Client: The target is a DUF493 domain-containing protein from Bacteroidia: MEQEKYNKLRYQLMESFSWPSLYMFKFIIPNSDEKVNAIKALFPSETQFSYKTSKDLKFIGITVKKTMESADAVIDIYIKAQSIEGVMML

The starting binder is a nanobody: QVQLVESGGGSVQAGGSLRLSCAASGYTSSTLILAWFRQAPGKGDERVAVINGYFGLTNYADSVKGRFTISQDNAKNTVYLQMNSLKPEDTALYYCASFKEGPDDDWEENWGQGTQVTVSS

Predicted starting complex, target first:
């Protein structure tokens, strides 16, 4: 695992939040049911998702608000999401 | 409003290198993600590389890993795509895009006009 490349993110999460904390994930992905399902699979089945499609219909934004236990828990989600082709994380 | 201007495209022989630039202006203190996309004839858009300088993260399409490098010069508000070991299949219109976090579930996206890259065998 390449923990060093997430060090900047980890320090920023530790500076910005007192953990546990409500955290907002925003993903922008190609508009594909497969990729939407891949994002949803990163979270518990009862997680509420907000969706917004870009004007040209090429992208879908997925927003998740979830209480996260630690900065590393957030980073674990980002690591898994990085494997989804075309994902962009805000 | 973010404005993006690409440069550095051109024609090159296979195996050659090019460096694309994307100059961003109108940027505020908000988080901004910059990505390079390409559109080859008869194909849809492909996200080639993305940089999130706030998180310190980069990612690449499998087709360019090890050959292309995205980087950022914060002093110049410019993002680069270094393209090495170019192949004819890299021929495409390359354009940059910015993605900016908005309130709630919103985001802003802005697109450049593109710069043509042609790789001949």
């Amino acid at each position: 695992m390449e923990q060093e490349k997430y060090n900047k993110l980890r320090y920023q999460l530790m500076e910005s939040f007192s953990w546990p904390s409500l955290y907002m994930f925003k993903f922008i992905i190609p508009n594909s049911d497969e990729k939407v399902n891949a994002i949803k699979a990163l979270f518990p089945s009862e997680t509420q998702f907000s969706y917004k499609t870009s004007k040209d219909l090429k992208f879908i934004g997925i927003t998740v608000k979830k209480t996260m236990e630690s900065a590393d828990a957030v980073i674990d989600i980002y690591i898994k999401a990085q494997s989804i082709e075309g994902v962009m994380m805000l | 409003q973010v404005q993006l201007v690409e440069s550095g495209g051109g024609s090159v022989q296979a195996g050659g290198s090019l460096r694309l630039s994307c100059a961003a202006s109108g940027y505020t203190s908000s988080t901004l993600i910059l990505a390079w996309f390409r559109q080859a004839p008869g194909k849809g858009d492909e996200r080639v590389a993305v940089i999130n300088g706030y998180f310190g993260l980069t990612n690449y399409a499998d087709s360019v890993k090890g050959r292309f490098t995205i980087s950022q010069d914060n002093a110049k508000n410019t993002v680069y795509l270094q393209m090495n070991s170019l192949k004819p299949e890299d021929t495409a219109l390359y354009y940059c895009a910015s993605f900016k976090e908005g309130p709630d579930d919103d985001w802003e996206e802005n697109w450049g006009q593109g710069t043509q890259v042609t790789v001949s065998s």

Where do they meet?

Consultant: The site spans the target's helical residues K5, Y6, K8, L9, Q12 and Q82, a sheet bearing K26, I28, K52 and F59, and the tail ending in M88, M89 and L90. The nanobody's CDR2 loop faces the helices, CDR3 lies against the sheet, and all three CDRs reach the tail. Numbering is sequential along each chain, without an antibody scheme. Every structure and binding effect here is computed, not measured in a laboratory.

Client: What happens with I33K, L57N and D105G in the binder?

Consultant: The predicted effect is strongly negative, and no reliable complex emerges. Originally, I33 in CDR1 rests against the target's L90 and L57 in CDR2 against its Y6, while D105 in CDR3 only grazes the sheet. Making both hydrophobic contacts polar may be the cost.

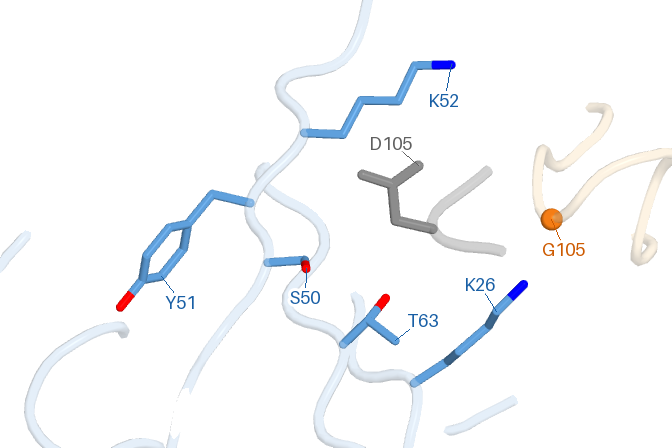
D105G, overlaid on the earlier pose near target K26, S50 and K52, with old side chains gray, new ones orange and target residues blue. Throughout, dashed lines are the polar contacts of just the one model drawn; the text counts only contacts that most of the models share.

Client: And Y54R in CDR2, with E101S and D104G in CDR3?

Consultant: This variant is predicted to boost binding and becomes the current lead. Position 54 trades contact with the target's Q12 for a hydrogen bond to its L90 backbone. S101 hydrogen-bonds to target K26, which glutamate simply leaned against, and also touches L90. G104 keeps the backbone bond to K26. The new bonds plausibly help, though no change is isolated.

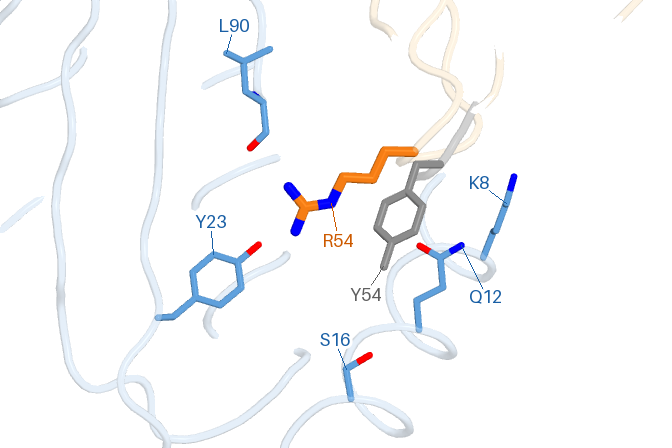
Y54R with target K8, Q12 and L90.

Client: Building on that, what about I33G, F55L, F99L and W107F?

Consultant: The calculation disfavors them. G33 loses the target's M88 and L90. In CDR3, L99 keeps M88 but misses target F59, and F107 no longer reaches T53 or L90. L55 in CDR2 retains phenylalanine's partners. Smaller side chains probably leave the hydrophobic surface less well covered.

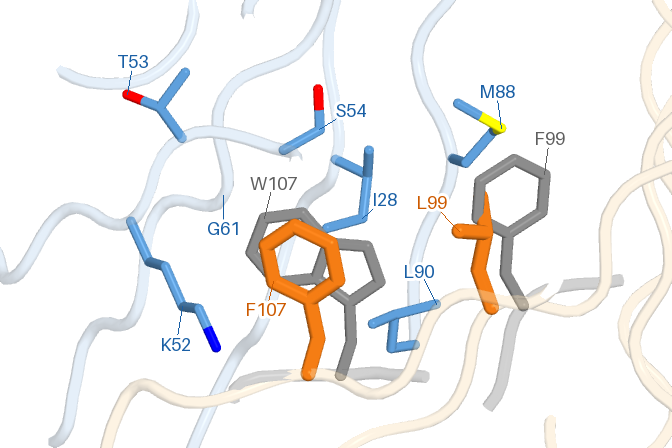
W107F and F99L among target I28, K52, M88 and L90.

Client: How do I33S, G53L and S101G fare?

Consultant: They are predicted to diminish binding. S33 exchanges hydrophobic contact with the target's M88 and L90 for a hydrogen bond to its M89 backbone. L53 in CDR2 loses glycine's backbone bond to target K8, and G101 gives up the bond to K26. The one new bond at 33 seems poor compensation.

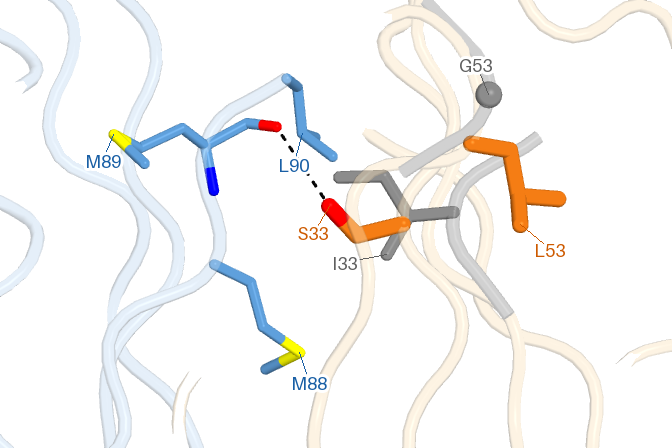
I33S and G53L beside target M88, M89 and L90.

Client: Suppose we take L57G, F99I and D106N.

Consultant: Predicted binding falls sharply. G57 abandons the target's K5 and Y6, and I99 touches M88 and L90 in place of F59 and M88. N106 in CDR3 still hydrogen-bonds to target K52, but a neutral amide cannot keep aspartate's salt bridge. Any of these losses could matter.

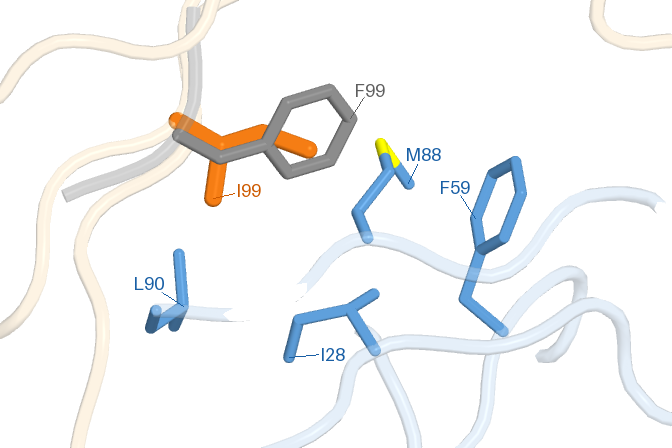
F99I with target I28, F59, M88 and L90.

Client: What about T58K, F99E, S101G and G104A?

Consultant: These are heavily disfavored by the calculation, which cannot place the binder with confidence. In the current lead, T58 only brushes the target's Q82, F99 contacts its F59 and M88, and S101 and G104 bond to K26. Putting glutamate's charge between hydrophobic partners is one likely problem.

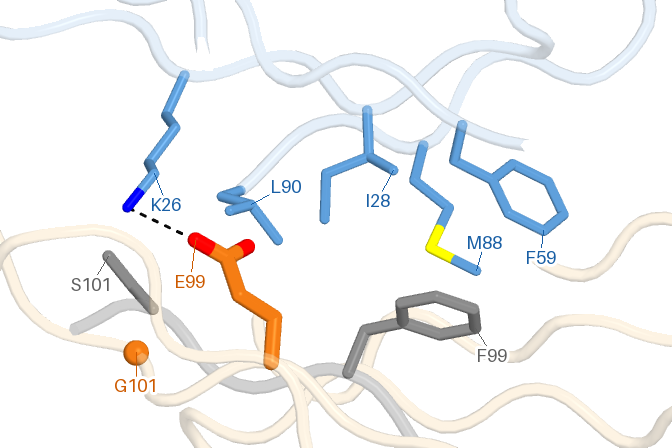
F99E and S101G near target K26, F59 and M88.

Client: And R54L, F99L and S101P?

Consultant: The predicted effect is negative. L54 swaps the bond to the target's L90 backbone for a backbone bond to Q12, and L99 shifts from F59 toward L90. P101 stays against target K26 and L90 but has no hydroxyl for bonding. Hydrophobic contact alone may not replace those polar links.

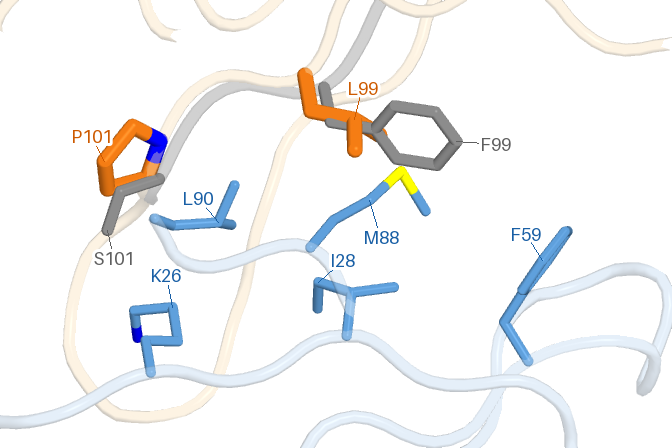
F99L and S101P with target K26, F59, M88 and L90.

Client: What comes of I33E, F55L, G56S and F99N?

Consultant: They are predicted to diminish binding greatly, leaving no dependable pose. Binder I33 and F99 normally share the target's M88, so the variant surrounds a greasy side chain with polar ones, which probably hurts. It also shrinks F55, which touches target L9, Y78 and M89, and enlarges G56, which skims K5 and K8.

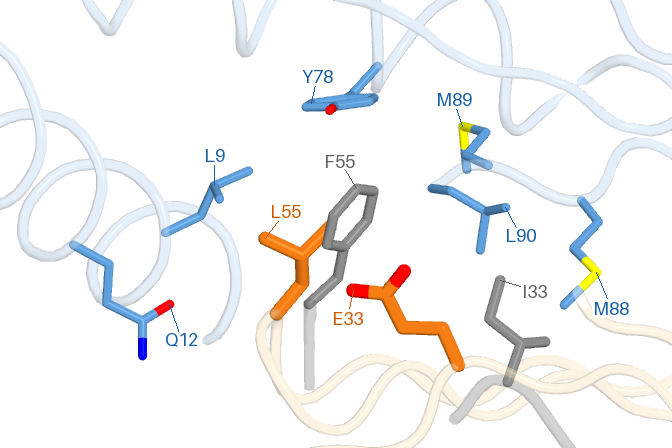
F55L and I33E near target L9, Y78, M88 and L90.

Client: How about F55Y, L57I and G102L?

Consultant: The calculation favors this variant, so all three changes enter the current lead. Y55 keeps the target's L9 and exchanges Y78 and M89 for Q12. I57 lies against Y6 and L9, where leucine met K5 and Y6. L102 in CDR3 preserves the backbone bond to target K26. A snugger fit on the helix is possible, but other contacts disappear, so the gain has no clear explanation.

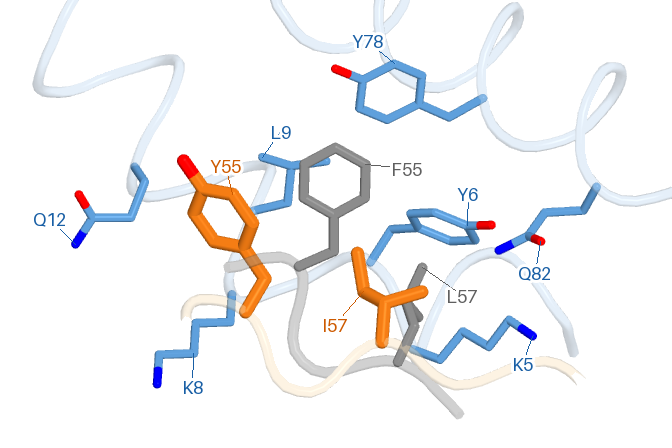
F55Y and L57I beside target Y6, L9 and Q12.

Client: From there, what do V50I, F99W and L102T do?

Consultant: Their predicted effect is very negative. I50 in CDR2 presses against the target's M88, which valine hardly reached. W99 contacts F59 and M88 instead of I28 and M88, and T102 keeps the backbone bond to K26. Binder F37 and R47 lose M88, so the added bulk may disturb the fit, though the contacts leave the size of the drop unexplained.

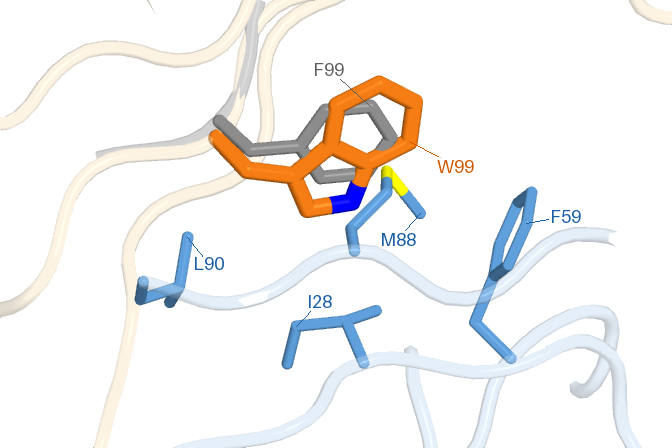
F99W among target I28, F59, M88 and L90.

Client: And I33Q, Y55L and D106E?

Consultant: That combination is disfavored by the calculation. Q33 still touches the target's L90, and E106 keeps the salt bridge to K52. L55 retains target L9 while trading Q12 for Y78 and M89. With so much preserved, the cause is unclear, though a polar amide may suit L90 less well.

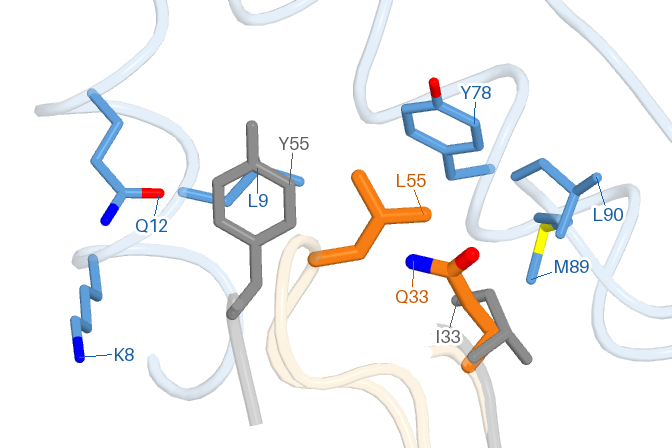
Y55L and I33Q with target L9, Q12, Y78 and L90.

Client: What about S29V, T31K and I33V in CDR1, plus E109N in CDR3?

Consultant: Together they are predicted to boost binding, and they join the current lead. V33 touches the target's M88 as well as L90. N109 removes a negative charge near target D56, presumably easing repulsion. Positions 29 and 31 make no lasting contact before or after, although a contribution cannot be excluded.

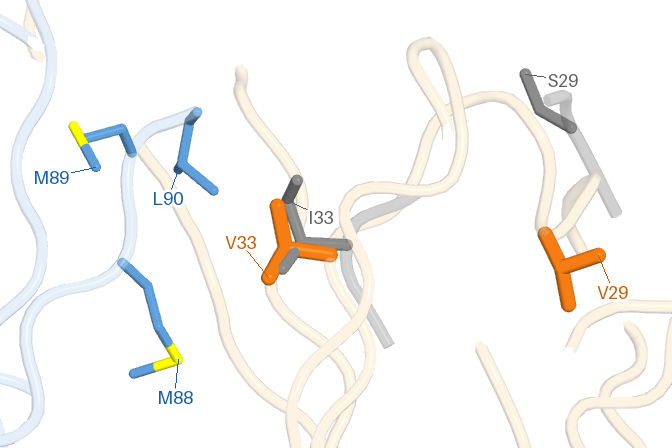
I33V and S29V, with target M88, M89 and L90.

Client: How does that design respond to I57D, S101F and D106E?

Consultant: The calculation strongly disfavors them. D57 keeps the target's K5 but loses Y6. F101 spreads across K26, I28, M89 and L90 while sacrificing serine's hydrogen bond. E106 retains the K52 salt bridge but loses its backbone bond to K26. The extra hydrophobic contact apparently cannot offset those losses.

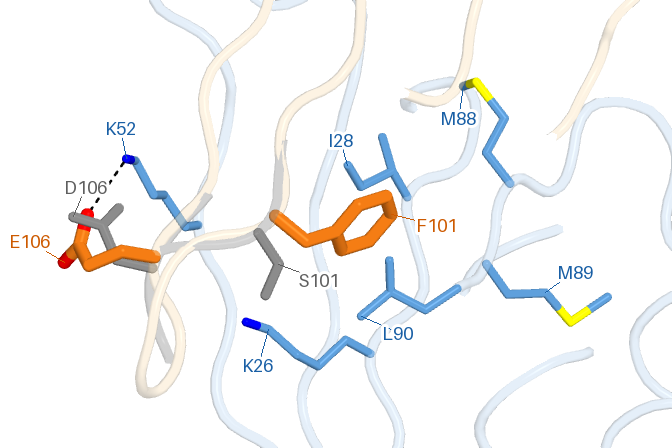
S101F and D106E near target K26, I28, K52 and L90.

Client: And Y55L, F99H and S101A?

Consultant: The predicted effect is severely negative, with no trustworthy placement of the binder. The variant removes the ring against the target's L9 and Q12, puts a more polar ring where phenylalanine meets I28, F59 and M88, and deletes the hydroxyl that bonds to K26. All three could contribute.

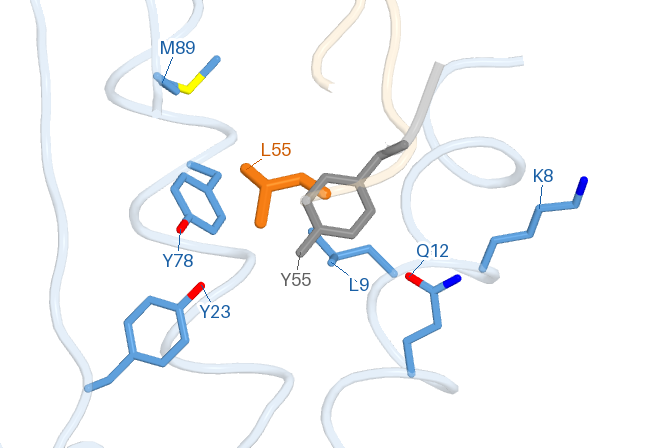
Y55L beside target K8, L9 and Q12.

Client: What happens with A35K, T58G, K100R and D105A?

Consultant: Binding is predicted to diminish steeply, and the bound arrangement becomes uncertain. In the current lead, D105 hydrogen-bonds to the target's S50, which alanine's side chain cannot do, and T58 has a backbone bond to K5. A35 and K100 lie at the fringes of target M88 and L90, respectively. A long, charged lysine may fit badly near M88.

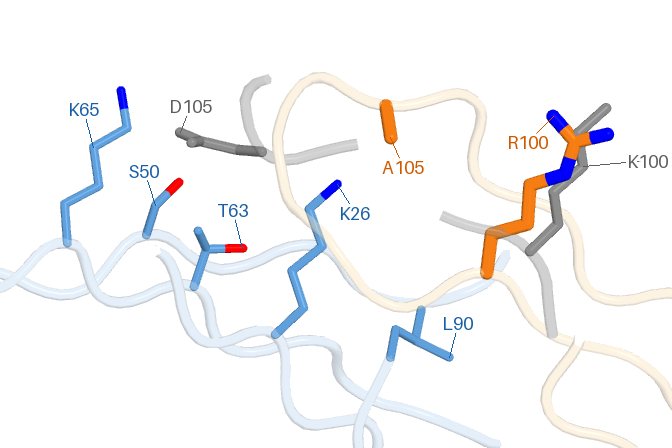
D105A and K100R, overlaid on the earlier pose near target S50, T63 and L90.

Client: What about V33I, I57T and N109D?

Consultant: These are predicted to diminish binding. I33 adds the target's M89 to its M88 and L90 contacts, but T57 loses Y6, and D109 restores a negative charge near target D56. The latter two changes look the likelier costs.

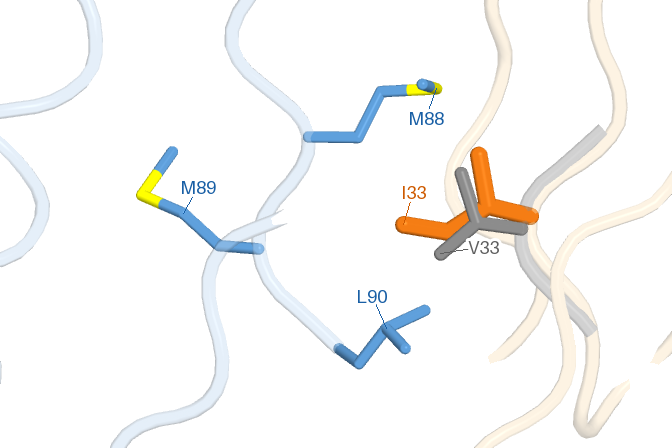
V33I against target M88, M89 and L90.

Client: Which design comes out best overall?

Consultant: The current lead, carrying S29V, T31K, I33V, Y54R, F55Y, L57I, E101S, G102L, D104G and E109N. Its predicted binding is far better than the starting design's, and its modelled interface is confident.

Its sequence is: QVQLVESGGGSVQAGGSLRLSCAASGYTVSKLVLAWFRQAPGKGDERVAVINGRYGITNYADSVKGRFTISQDNAKNTVYLQMNSLKPEDTALYYCASFKSLPGDDWENNWGQGTQVTVSS

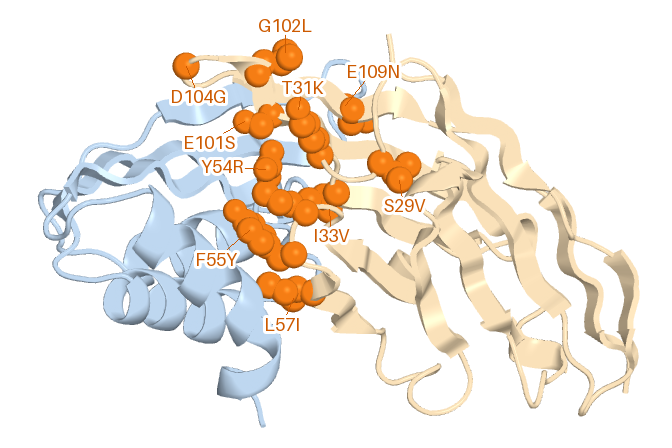
The final complex, with the target pale blue, the binder pale orange and side chains that differ from the start as orange spheres.

Client: So what does this target want from a binder?

Consultant: The predictions favor hydrophobic cover for the target's I28, F59, M88 and L90, supplied by binder V33, F99 and W107. Every variant replacing F99 fares worse. On the helix, they favor an aromatic ring at binder position 55 against L9, and isoleucine or leucine at 57 against Y6.

Polar contacts complete the favored pattern. The target's K26 takes bonds from binder S101 and the CDR3 backbone, its S50 pairs with D105, and its K52 and K58 form salt bridges with D106 and framework D45.

The predictions argue against glycine or polar residues at binder positions 33 and 57, leucine at 55, losing the serine at 101, altering the aspartates at 105 and 106, and a negative charge at 109 near target D56. Because the changes come in groups, each single-position preference remains an inference.